# GH15401 and a nanobody: an interface examined edit by edit

The target is GH15401, a protein from *Drosophila grimshawi*; the sequence used here may be a single domain of it.

Target sequence: MHARCMSTTGLSEELMNEAHKGKLPSDQTFKCFLHCMFDMFGLVDHNNDMHLDSLLEVLPPEIHPNIKKLADACDMKKGADGCDTVYQAVLCYLETDGAFIADAMNDLLG

Starting nanobody, with residues numbered sequentially along the chain: DVQLQASGGGSVQAGGSLRLSCVASQNIDDKWNFGWYRQVPGSQRERVALIVRKFIYLAGSVEGRFTISRDNAKNSIYLQMNNLKPEDSAVYYCRARLLREYWGQGTQVTVSS

Structure prediction before any mutation:
Amino acid sequence: MHARCMSTTGLSEELMNEAHKGKLPSDQTFKCFLHCMFDMFGLVDHNNDMHLDSLLEVLPPEIHPNIKKLADACDMKKGADGCDTVYQAVLCYLETDGAFIADAMNDLLG
Amino acid sequence: DVQLQASGGGSVQAGGSLRLSCVASQNIDDKWNFGWYRQVPGSQRERVALIVRKFIYLAGSVEGRFTISRDNAKNSIYLQMNNLKPEDSAVYYCRARLLREYWGQGTQVTVSS
Repeated sequence: MHARCMSTTGLSEELMNEAHKGKLPSDQTFKCFLHCMFDMFGLVDHNNDMHLDSLLEVLPPEIHPNIKKLADACDMKKGADGCDTVYQAVLCYLETDGAFIADAMNDLLG
Repeated sequence: DVQLQASGGGSVQAGGSLRLSCVASQNIDDKWNFGWYRQVPGSQRERVALIVRKFIYLAGSVEGRFTISRDNAKNSIYLQMNNLKPEDSAVYYCRARLLREYWGQGTQVTVSS
């Protein structure tokens, strides 16, 4: 998944390494990498609407409160485009439940 | 309850620097999530910087010029602002969150050309 989305978006290994160190790039390729990953998990649809609640169907019940909190707190305000919309959602998730999301971000970035 | 006291604002000419400080009334640790936001009158509050565990976000308009950091021993969060521009003029607010969110009172930054 990571290699496919890096290839599809043109995200450089340099920017990915910065993200692994914790510096979240504002580069369009990174935003579109996140969009690619979210799309593969069914968390964003073809209208670029976020569907974080889709995780409730596949994840253990003990983390459902975390997912519901994030879904409820992060309005579906659109960014400048689909990639930026996902990026802004991730920033909202970090603001809302940062400890939980930081662990998920490590997994997402590989 | 946590109180946040923001300070370090002021007037500076373009190209100058300021360091904003935000001091928490309780001990903070790495579980706490922090951010700096700014607002000009009549506009929505804008996200400037976040620090969440190892992850750091900086708005594109300030990337390369601003740095967010934390010093848990001093219960403090900082925003170092270099190469300031007139469009950086705003009231800057710090925000802290663990279970609930807390906001500082704001500190005015004014950058003249």

Everything said here about structure and binding comes from computational prediction, not from measurement.

## Trial 1: Lys54→Trp/Phe55→Leu/Tyr57→Phe

All three edits fall in CDR2 of the nanobody. In the starting design, which is the first baseline, the Lys54 side chain hydrogen-bonds to the backbone of target His20 and to Asn106, and lies against Gly22. Phe55 fills a nonpolar patch formed by target Gly22, Leu24, Ala102, Met105 and Leu109. Tyr57 rests on target Tyr87 and Leu91.

The triple variant is far less likely to bind, by the model, so the baseline stands. The predicted placement is too uncertain for any new contacts to be read. One plausible factor is that tryptophan has no charge and cannot replace both of lysine's hydrogen bonds, but the three edits cannot be separated here.

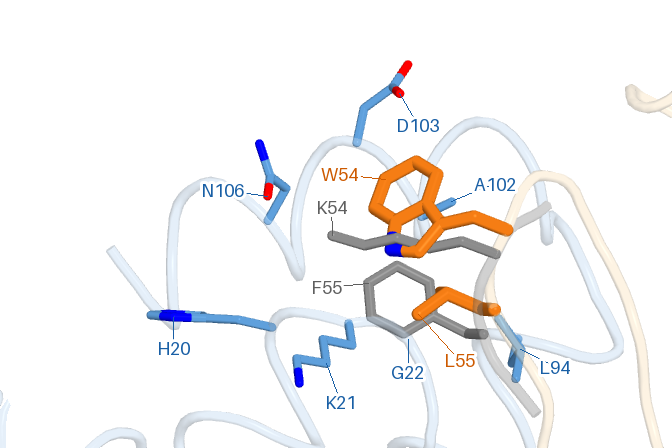
Close-up of Lys54→Trp and Phe55→Leu, with old side chains in gray, new ones in orange and target residues, including His20, Gly22, Ala102 and Asn106, in blue. Here and below, any dashes link polar atoms that lie close in one sampled model; the discussion ignores those that don't recur across predictions.

## Trial 2: Arg53→Leu/Ile56→Pro/Arg95→Gly

Arg53, in CDR2, lies along target Ala99 and Ala102. Ile56, also in CDR2, pairs through its backbone with the backbones of target Gly22 and Leu24. Arg95, in CDR3, uses its side chain to hydrogen-bond to the backbone of target Glu95.

Computed binding goes down sharply, and the baseline is unchanged. The model gives no reliable position for the altered residues. Proline has no backbone N–H, so it is probably a poor substitute where the backbone itself does the bonding, though the other two edits may contribute as much.

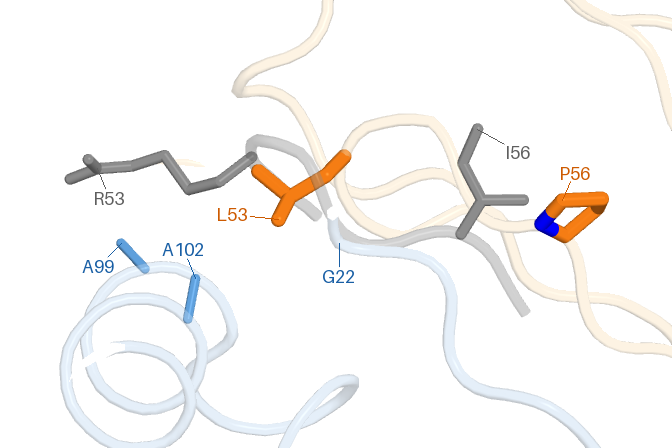
Close-up of Arg53→Leu and Ile56→Pro near target Gly22, Ala99 and Ala102.

## Trial 3: Leu50→Lys

Leu50 sits in CDR2 and packs against target Leu91 and Glu95. This single edit gives it a long, positively charged side chain.

The variant ranks far worse than the baseline and is set aside. Its predicted pose is not dependable enough to show what Lys50 touches. The likely problem is a charge placed beside nonpolar Leu91; the nearby acid, Glu95, evidently does not make up for it.

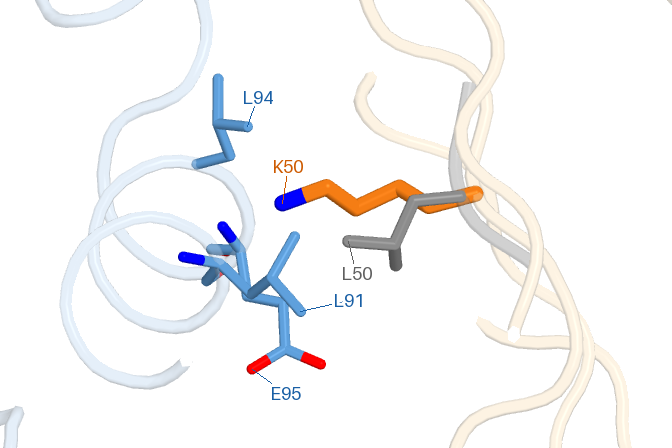
Close-up of Leu50→Lys, laid onto the earlier design's pose, with target Leu91, Leu94 and Glu95.

## Trial 4: Arg53→Tyr

Here Arg53 is edited alone, exchanging a charged side chain for an aromatic one over target Ala99 and Ala102.

The result is about level with the baseline, which is kept. Tyr53 covers the same two alanines. Elsewhere, the nanobody's Asn33 gains a hydrogen bond to the backbone of target Gly98, while Phe55 loses its contacts with Gly22 and Leu24. Both side chains are large enough to cover small alanines, which may be why the exchange is nearly neutral.

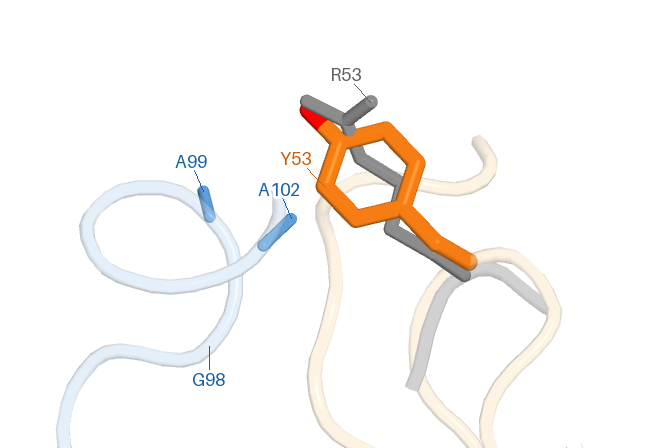
Close-up of Arg53→Tyr with target Gly98, Ala99 and Ala102.

## Trial 5: Val52→Gln

Val52, in the middle of CDR2, packs on target Leu94 and Gly98. Glutamine is longer and polar.

The edit is expected to make a weaker binder, and the baseline remains in place. Gln52 still touches Gly98 but no longer Leu94, while Phe55 picks up a contact with target Asn106. A polar amide is probably a poorer match for Leu94 than valine's nonpolar side chain.

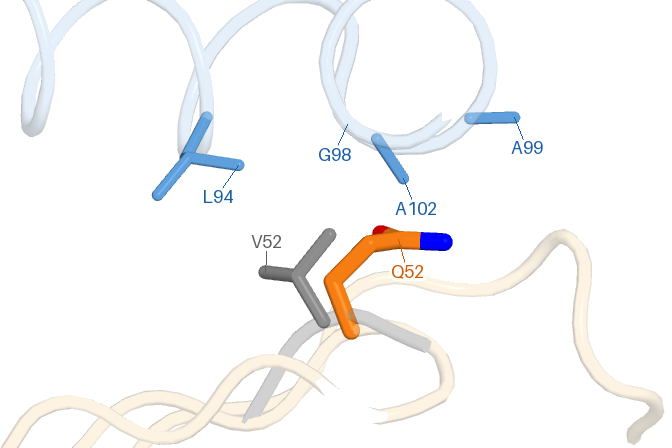
Close-up of Val52→Gln with target Leu94, Gly98, Ala99 and Ala102.

## Trial 6: Leu50→Thr/Val52→Thr/Arg95→Asn

Three contacts change together: Leu50 on target Leu91 and Glu95, Val52 on Leu94 and Gly98, and the Arg95 hydrogen bond to the backbone of Glu95.

The combination is predicted to destabilize the complex severely, so none of it is carried forward. No trustworthy set of new contacts emerges. Threonine is more polar than leucine or valine, which probably suits the target's leucines less well, but the trial cannot say which edit matters most.

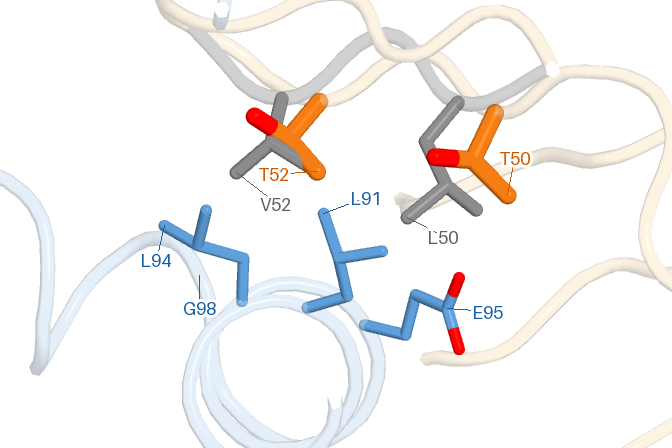
Close-up of Leu50→Thr and Val52→Thr with target Leu91, Leu94, Glu95 and Gly98.

## Trial 7: Leu50→Arg/Phe55→Ser/Arg97→Thr

Leu50 and Phe55 both make nonpolar contacts from CDR2. Arg97, in CDR3, packs on target Thr96 and hydrogen-bonds to its backbone, but also lies close to Lys69, a like charge.

By the model, this variant is much less likely to bind than the baseline, which stays as it was. The pose is again too doubtful to interpret in detail. Serine is far smaller than phenylalanine and would leave much of the nonpolar patch uncovered, a likely but unisolated contribution.

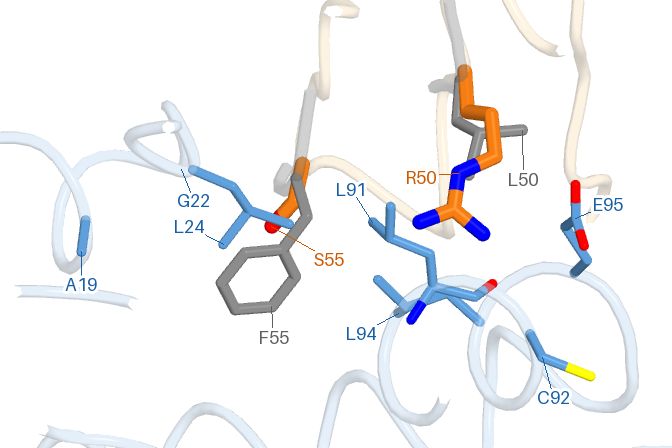
Close-up of Leu50→Arg and Phe55→Ser, laid onto the earlier design's pose, with target residues including Leu24, Leu91, Leu94 and Glu95.

## Trial 8: Leu50→Val

This edit keeps position 50 nonpolar and only shortens the side chain that packs on target Leu91 and Glu95.

Even so, computed binding drops a long way, and Leu50 is retained in the baseline. The model does not settle on a clear arrangement for Val50. Since valine is just as greasy but smaller, lost reach is the likeliest explanation.

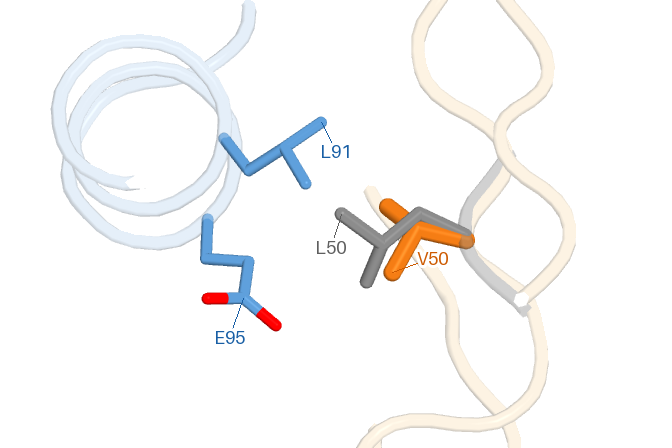
Close-up of Leu50→Val with target Leu91 and Glu95.

## Trial 9: Asn33→Lys/Leu50→Val/Val52→Ile

Asn33, in CDR1, makes only glancing contact with target Leu94, Asp97, Gly98 and Ala99. The trial combines a lysine there with Leu50→Val and a slightly larger nonpolar residue at position 52.

The triple variant ranks far worse, leaving the baseline untouched. Its contacts cannot be assigned with confidence. Leu50→Val had the same large effect alone, so it may account for much of this result; Asn33→Lys and Val52→Ile remain unjudged.

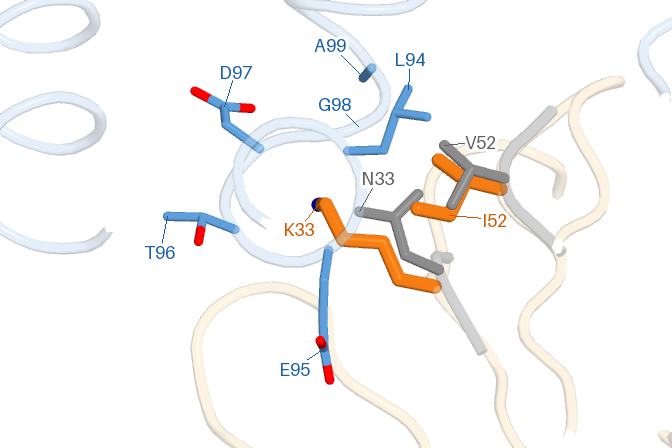
Close-up of Asn33→Lys and Val52→Ile with target residues including Leu94, Asp97, Gly98 and Ala99.

## Trial 10: Arg95→Leu

Arg95 is now edited alone, replacing the CDR3 side chain that hydrogen-bonds to the backbone of target Glu95.

The variant is predicted to be a weaker binder, by a plain margin, and is not kept. Leu95 has no lasting contact with the target. Arg97 shifts to hydrogen-bond to the Glu95 backbone instead, giving up its bond to the Thr96 backbone and moving away from Lys69. Leucine's side chain cannot hydrogen-bond, which probably explains the loss.

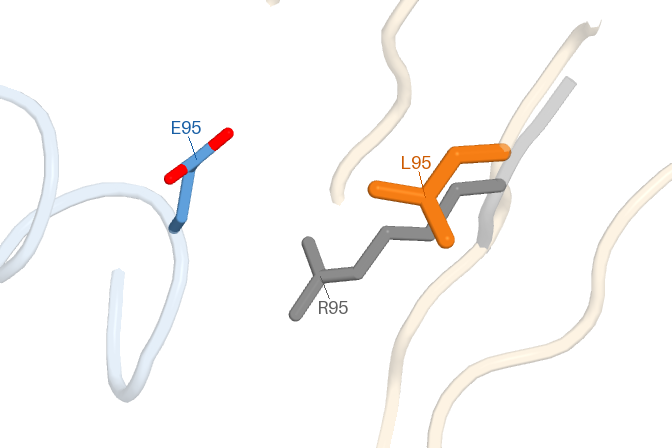
Close-up of Arg95→Leu with target Glu95.

## Trial 11: Tyr57→Arg

Tyr57, near the end of CDR2, packs on target Tyr87 and Leu91. Arginine is also large, but charged and not aromatic.

The edit is predicted to destabilize the complex strongly, and the baseline keeps its tyrosine. Where Arg57 would settle is unclear. Losing an aromatic ring beside Tyr87 and Leu91 is a reasonable explanation.

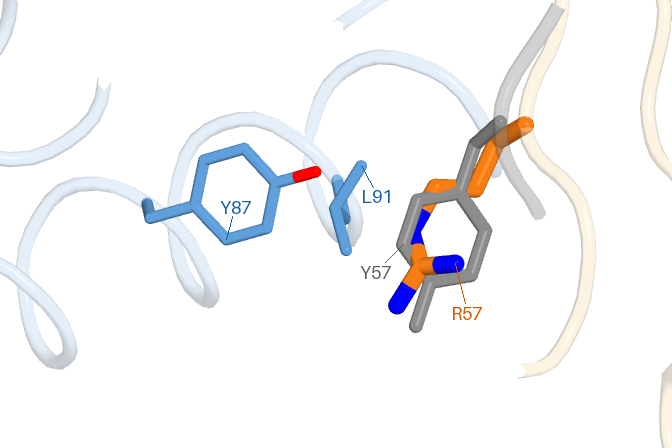
Close-up of Tyr57→Arg with target Tyr87 and Leu91.

## Trial 12: Asn33→Ala

This edit trims Asn33, the CDR1 residue that only grazes the target, to a small nonpolar side chain.

The variant ranks better than the baseline and replaces it, so Ala33 is carried forward. Ala33 itself has only light contact with target Leu94 and Glu95, and Phe55 now also reaches Asn106. Asn33 had no steady polar partner in the baseline, so removing its amide may cost little and spare a mismatch, though the contacts explain the gain only in part.

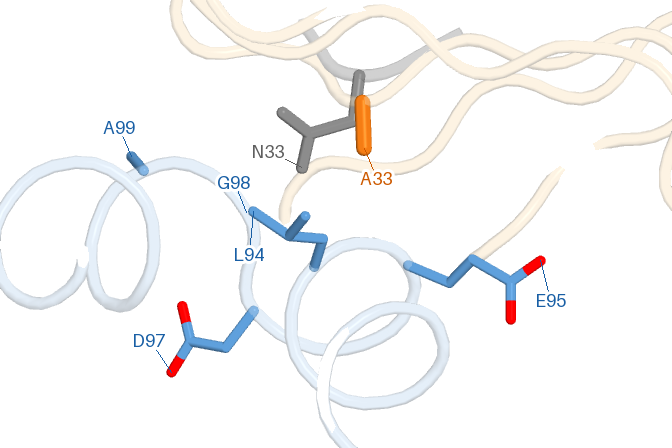
Close-up of Asn33→Ala with target residues including Leu94, Glu95, Gly98 and Ala99.

## Trial 13: Lys31→Tyr/Lys54→Trp/Ile56→Asn

These edits are made on the Ala33 baseline. Lys31, in CDR1, packs on target Ala99. Lys54 holds His20 and Asn106 through hydrogen bonds, and Ile56 pairs through its backbone with Gly22 and Leu24.

Computed binding falls far below the baseline, which does not change. Tyr31 still covers Ala99, and Asn56 keeps the backbone pairing. Trp54 packs on Ala102 and Asn106 but makes neither of lysine's hydrogen bonds. Phe55 loses Asn106, and the nanobody's Glu63 comes close to target Asp27, a like charge. The missing lysine bonds are a probable cause, not an isolated one.

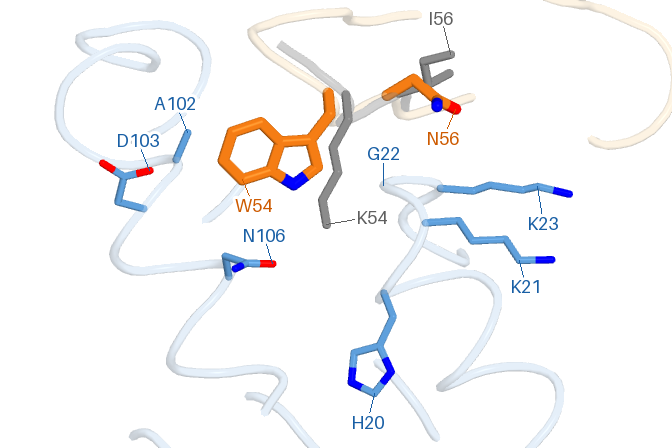
Close-up of Lys54→Trp and Ile56→Asn with target residues including His20, Gly22, Ala102 and Asn106.

## Trial 14: Lys54→Glu/Tyr57→Leu/Arg95→Ala

Three anchors change at once: Lys54 at His20, Gly22 and Asn106; Tyr57 at Tyr87 and Leu91; and Arg95, which bonds to the Glu95 backbone and packs on that residue.

The variant is expected to be a far weaker binder, and the Ala33 baseline holds. Glu54 keeps a hydrogen bond to Asn106 but loses His20 and Gly22. Leu57 touches Leu24, Leu91 and Leu94 but not Tyr87, and Ala95 has no stable contact. Arg47 also loses its hydrogen bond to Gln88. Alanine is too short and nonpolar to replace arginine's bond, but blame cannot be divided among the three.

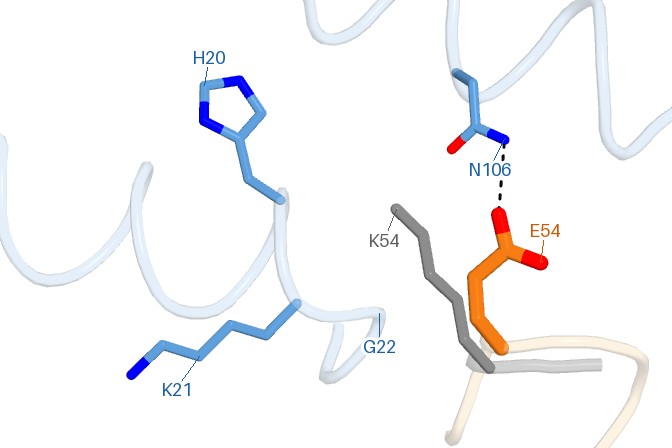
Close-up of Lys54→Glu with target His20, Lys21, Gly22 and Asn106.

## Trial 15: Asp29→Asn/Lys31→Asp/Arg97→Gln

Asp29, in CDR1, has no steady contact with the target. Lys31 packs on Ala99. Arg97 packs on Thr96 and bonds to its backbone, with the like charge of Lys69 nearby.

The trio is predicted to stabilize the complex relative to the baseline, and all three edits join Ala33 in the new one. Asn29 still touches nothing steadily, and Asp31 remains on Ala99. Gln97 packs on Glu95 and Thr96, without arginine's backbone bond. Removing a positive charge near Lys69 plausibly helps, but the gain belongs to the set.

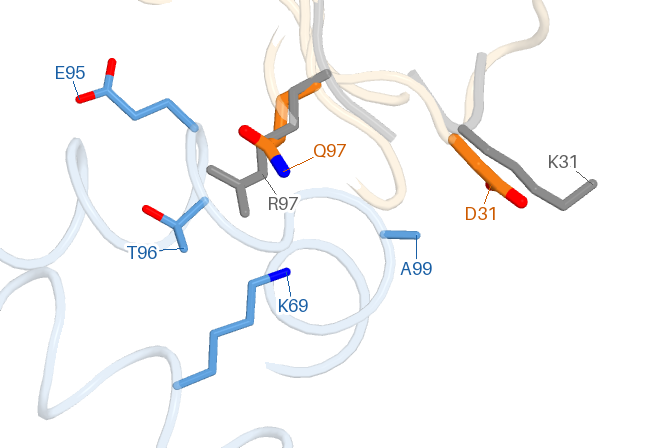
Close-up of Lys31→Asp and Arg97→Gln with target Lys69, Glu95, Thr96 and Ala99.

## Trial 16: Tyr57→Leu

On the updated baseline, Tyr57 again packs on target Tyr87 and Leu91. Leucine keeps the position nonpolar but removes the ring.

By the model, binding becomes much less likely, and Tyr57 stays. Leu57 touches Leu91 only. Gln97 gains a hydrogen bond to the Thr96 backbone, but Ala33 loses Glu95, Arg47 loses its bond to Gln88, and Val52 loses Leu94. Together with the arginine result, this suggests that neither bulk nor greasiness alone replaces the aromatic ring.

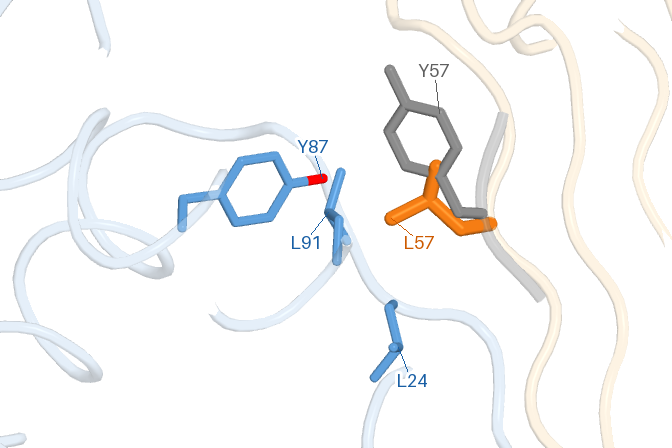
Close-up of Tyr57→Leu with target Leu24, Tyr87 and Leu91.

## The final design

The best-ranked design is the baseline from Trial 15, carrying Asp29→Asn, Lys31→Asp, Asn33→Ala and Arg97→Gln. It ranks far better than the starting nanobody, although its predicted interface is only moderately confident.

Final sequence: DVQLQASGGGSVQAGGSLRLSCVASQNINDDWAFGWYRQVPGSQRERVALIVRKFIYLAGSVEGRFTISRDNAKNSIYLQMNNLKPEDSAVYYCRAQLLREYWGQGTQVTVSS

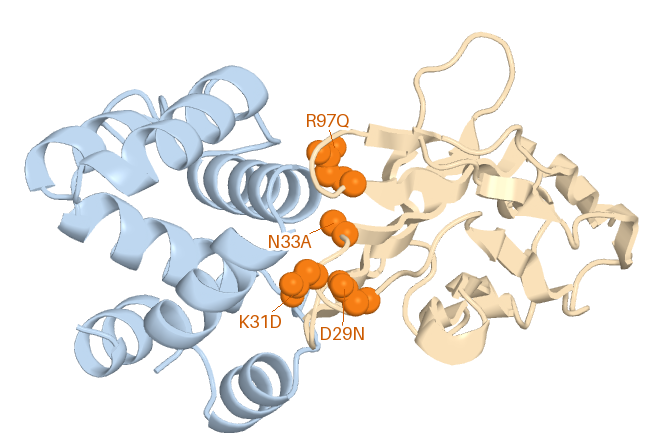
The whole final complex, with the target in pale blue, the nanobody in pale orange and the side chains that differ from the start as orange spheres.

## What this target wants from a binder

The predictions favor a CDR2 that is mostly nonpolar, with a few well-placed polar contacts. Position 50 needs leucine's size and greasiness against target Leu91: lysine and even valine cost a great deal on their own. Position 57 favors tyrosine beside Tyr87 and Leu91, since arginine and leucine each fare far worse alone. Phenylalanine there was tried only in company, so the value of tyrosine's hydroxyl is open. Position 52 favors a nonpolar side chain facing Leu94, and glutamine is a plain step down.

At position 54, lysine links His20 and Asn106, and every variant lacking it ranks far worse, though always alongside other edits. The same caution applies to Phe55 in its nonpolar patch and to the backbone pairing at Ile56, where proline looks risky. Position 53 is more tolerant: arginine and tyrosine rank about equally over Ala99 and Ala102.

In CDR3, position 95 needs a side chain that can hydrogen-bond to the backbone of Glu95, as arginine does; leucine cannot. At position 97, uncharged glutamine near Lys69 looks preferable to arginine, but that gain is shared with two CDR1 edits. In CDR1, a small nonpolar alanine at position 33 is favored over asparagine. Arg47 and Tyr37, which bind Glu95 from the framework, were never edited, so their contacts argue for keeping them, but no trial tests it.

The main things to avoid are charge or lost bulk at position 50, a missing ring at position 57, and polar groups facing the target's leucines.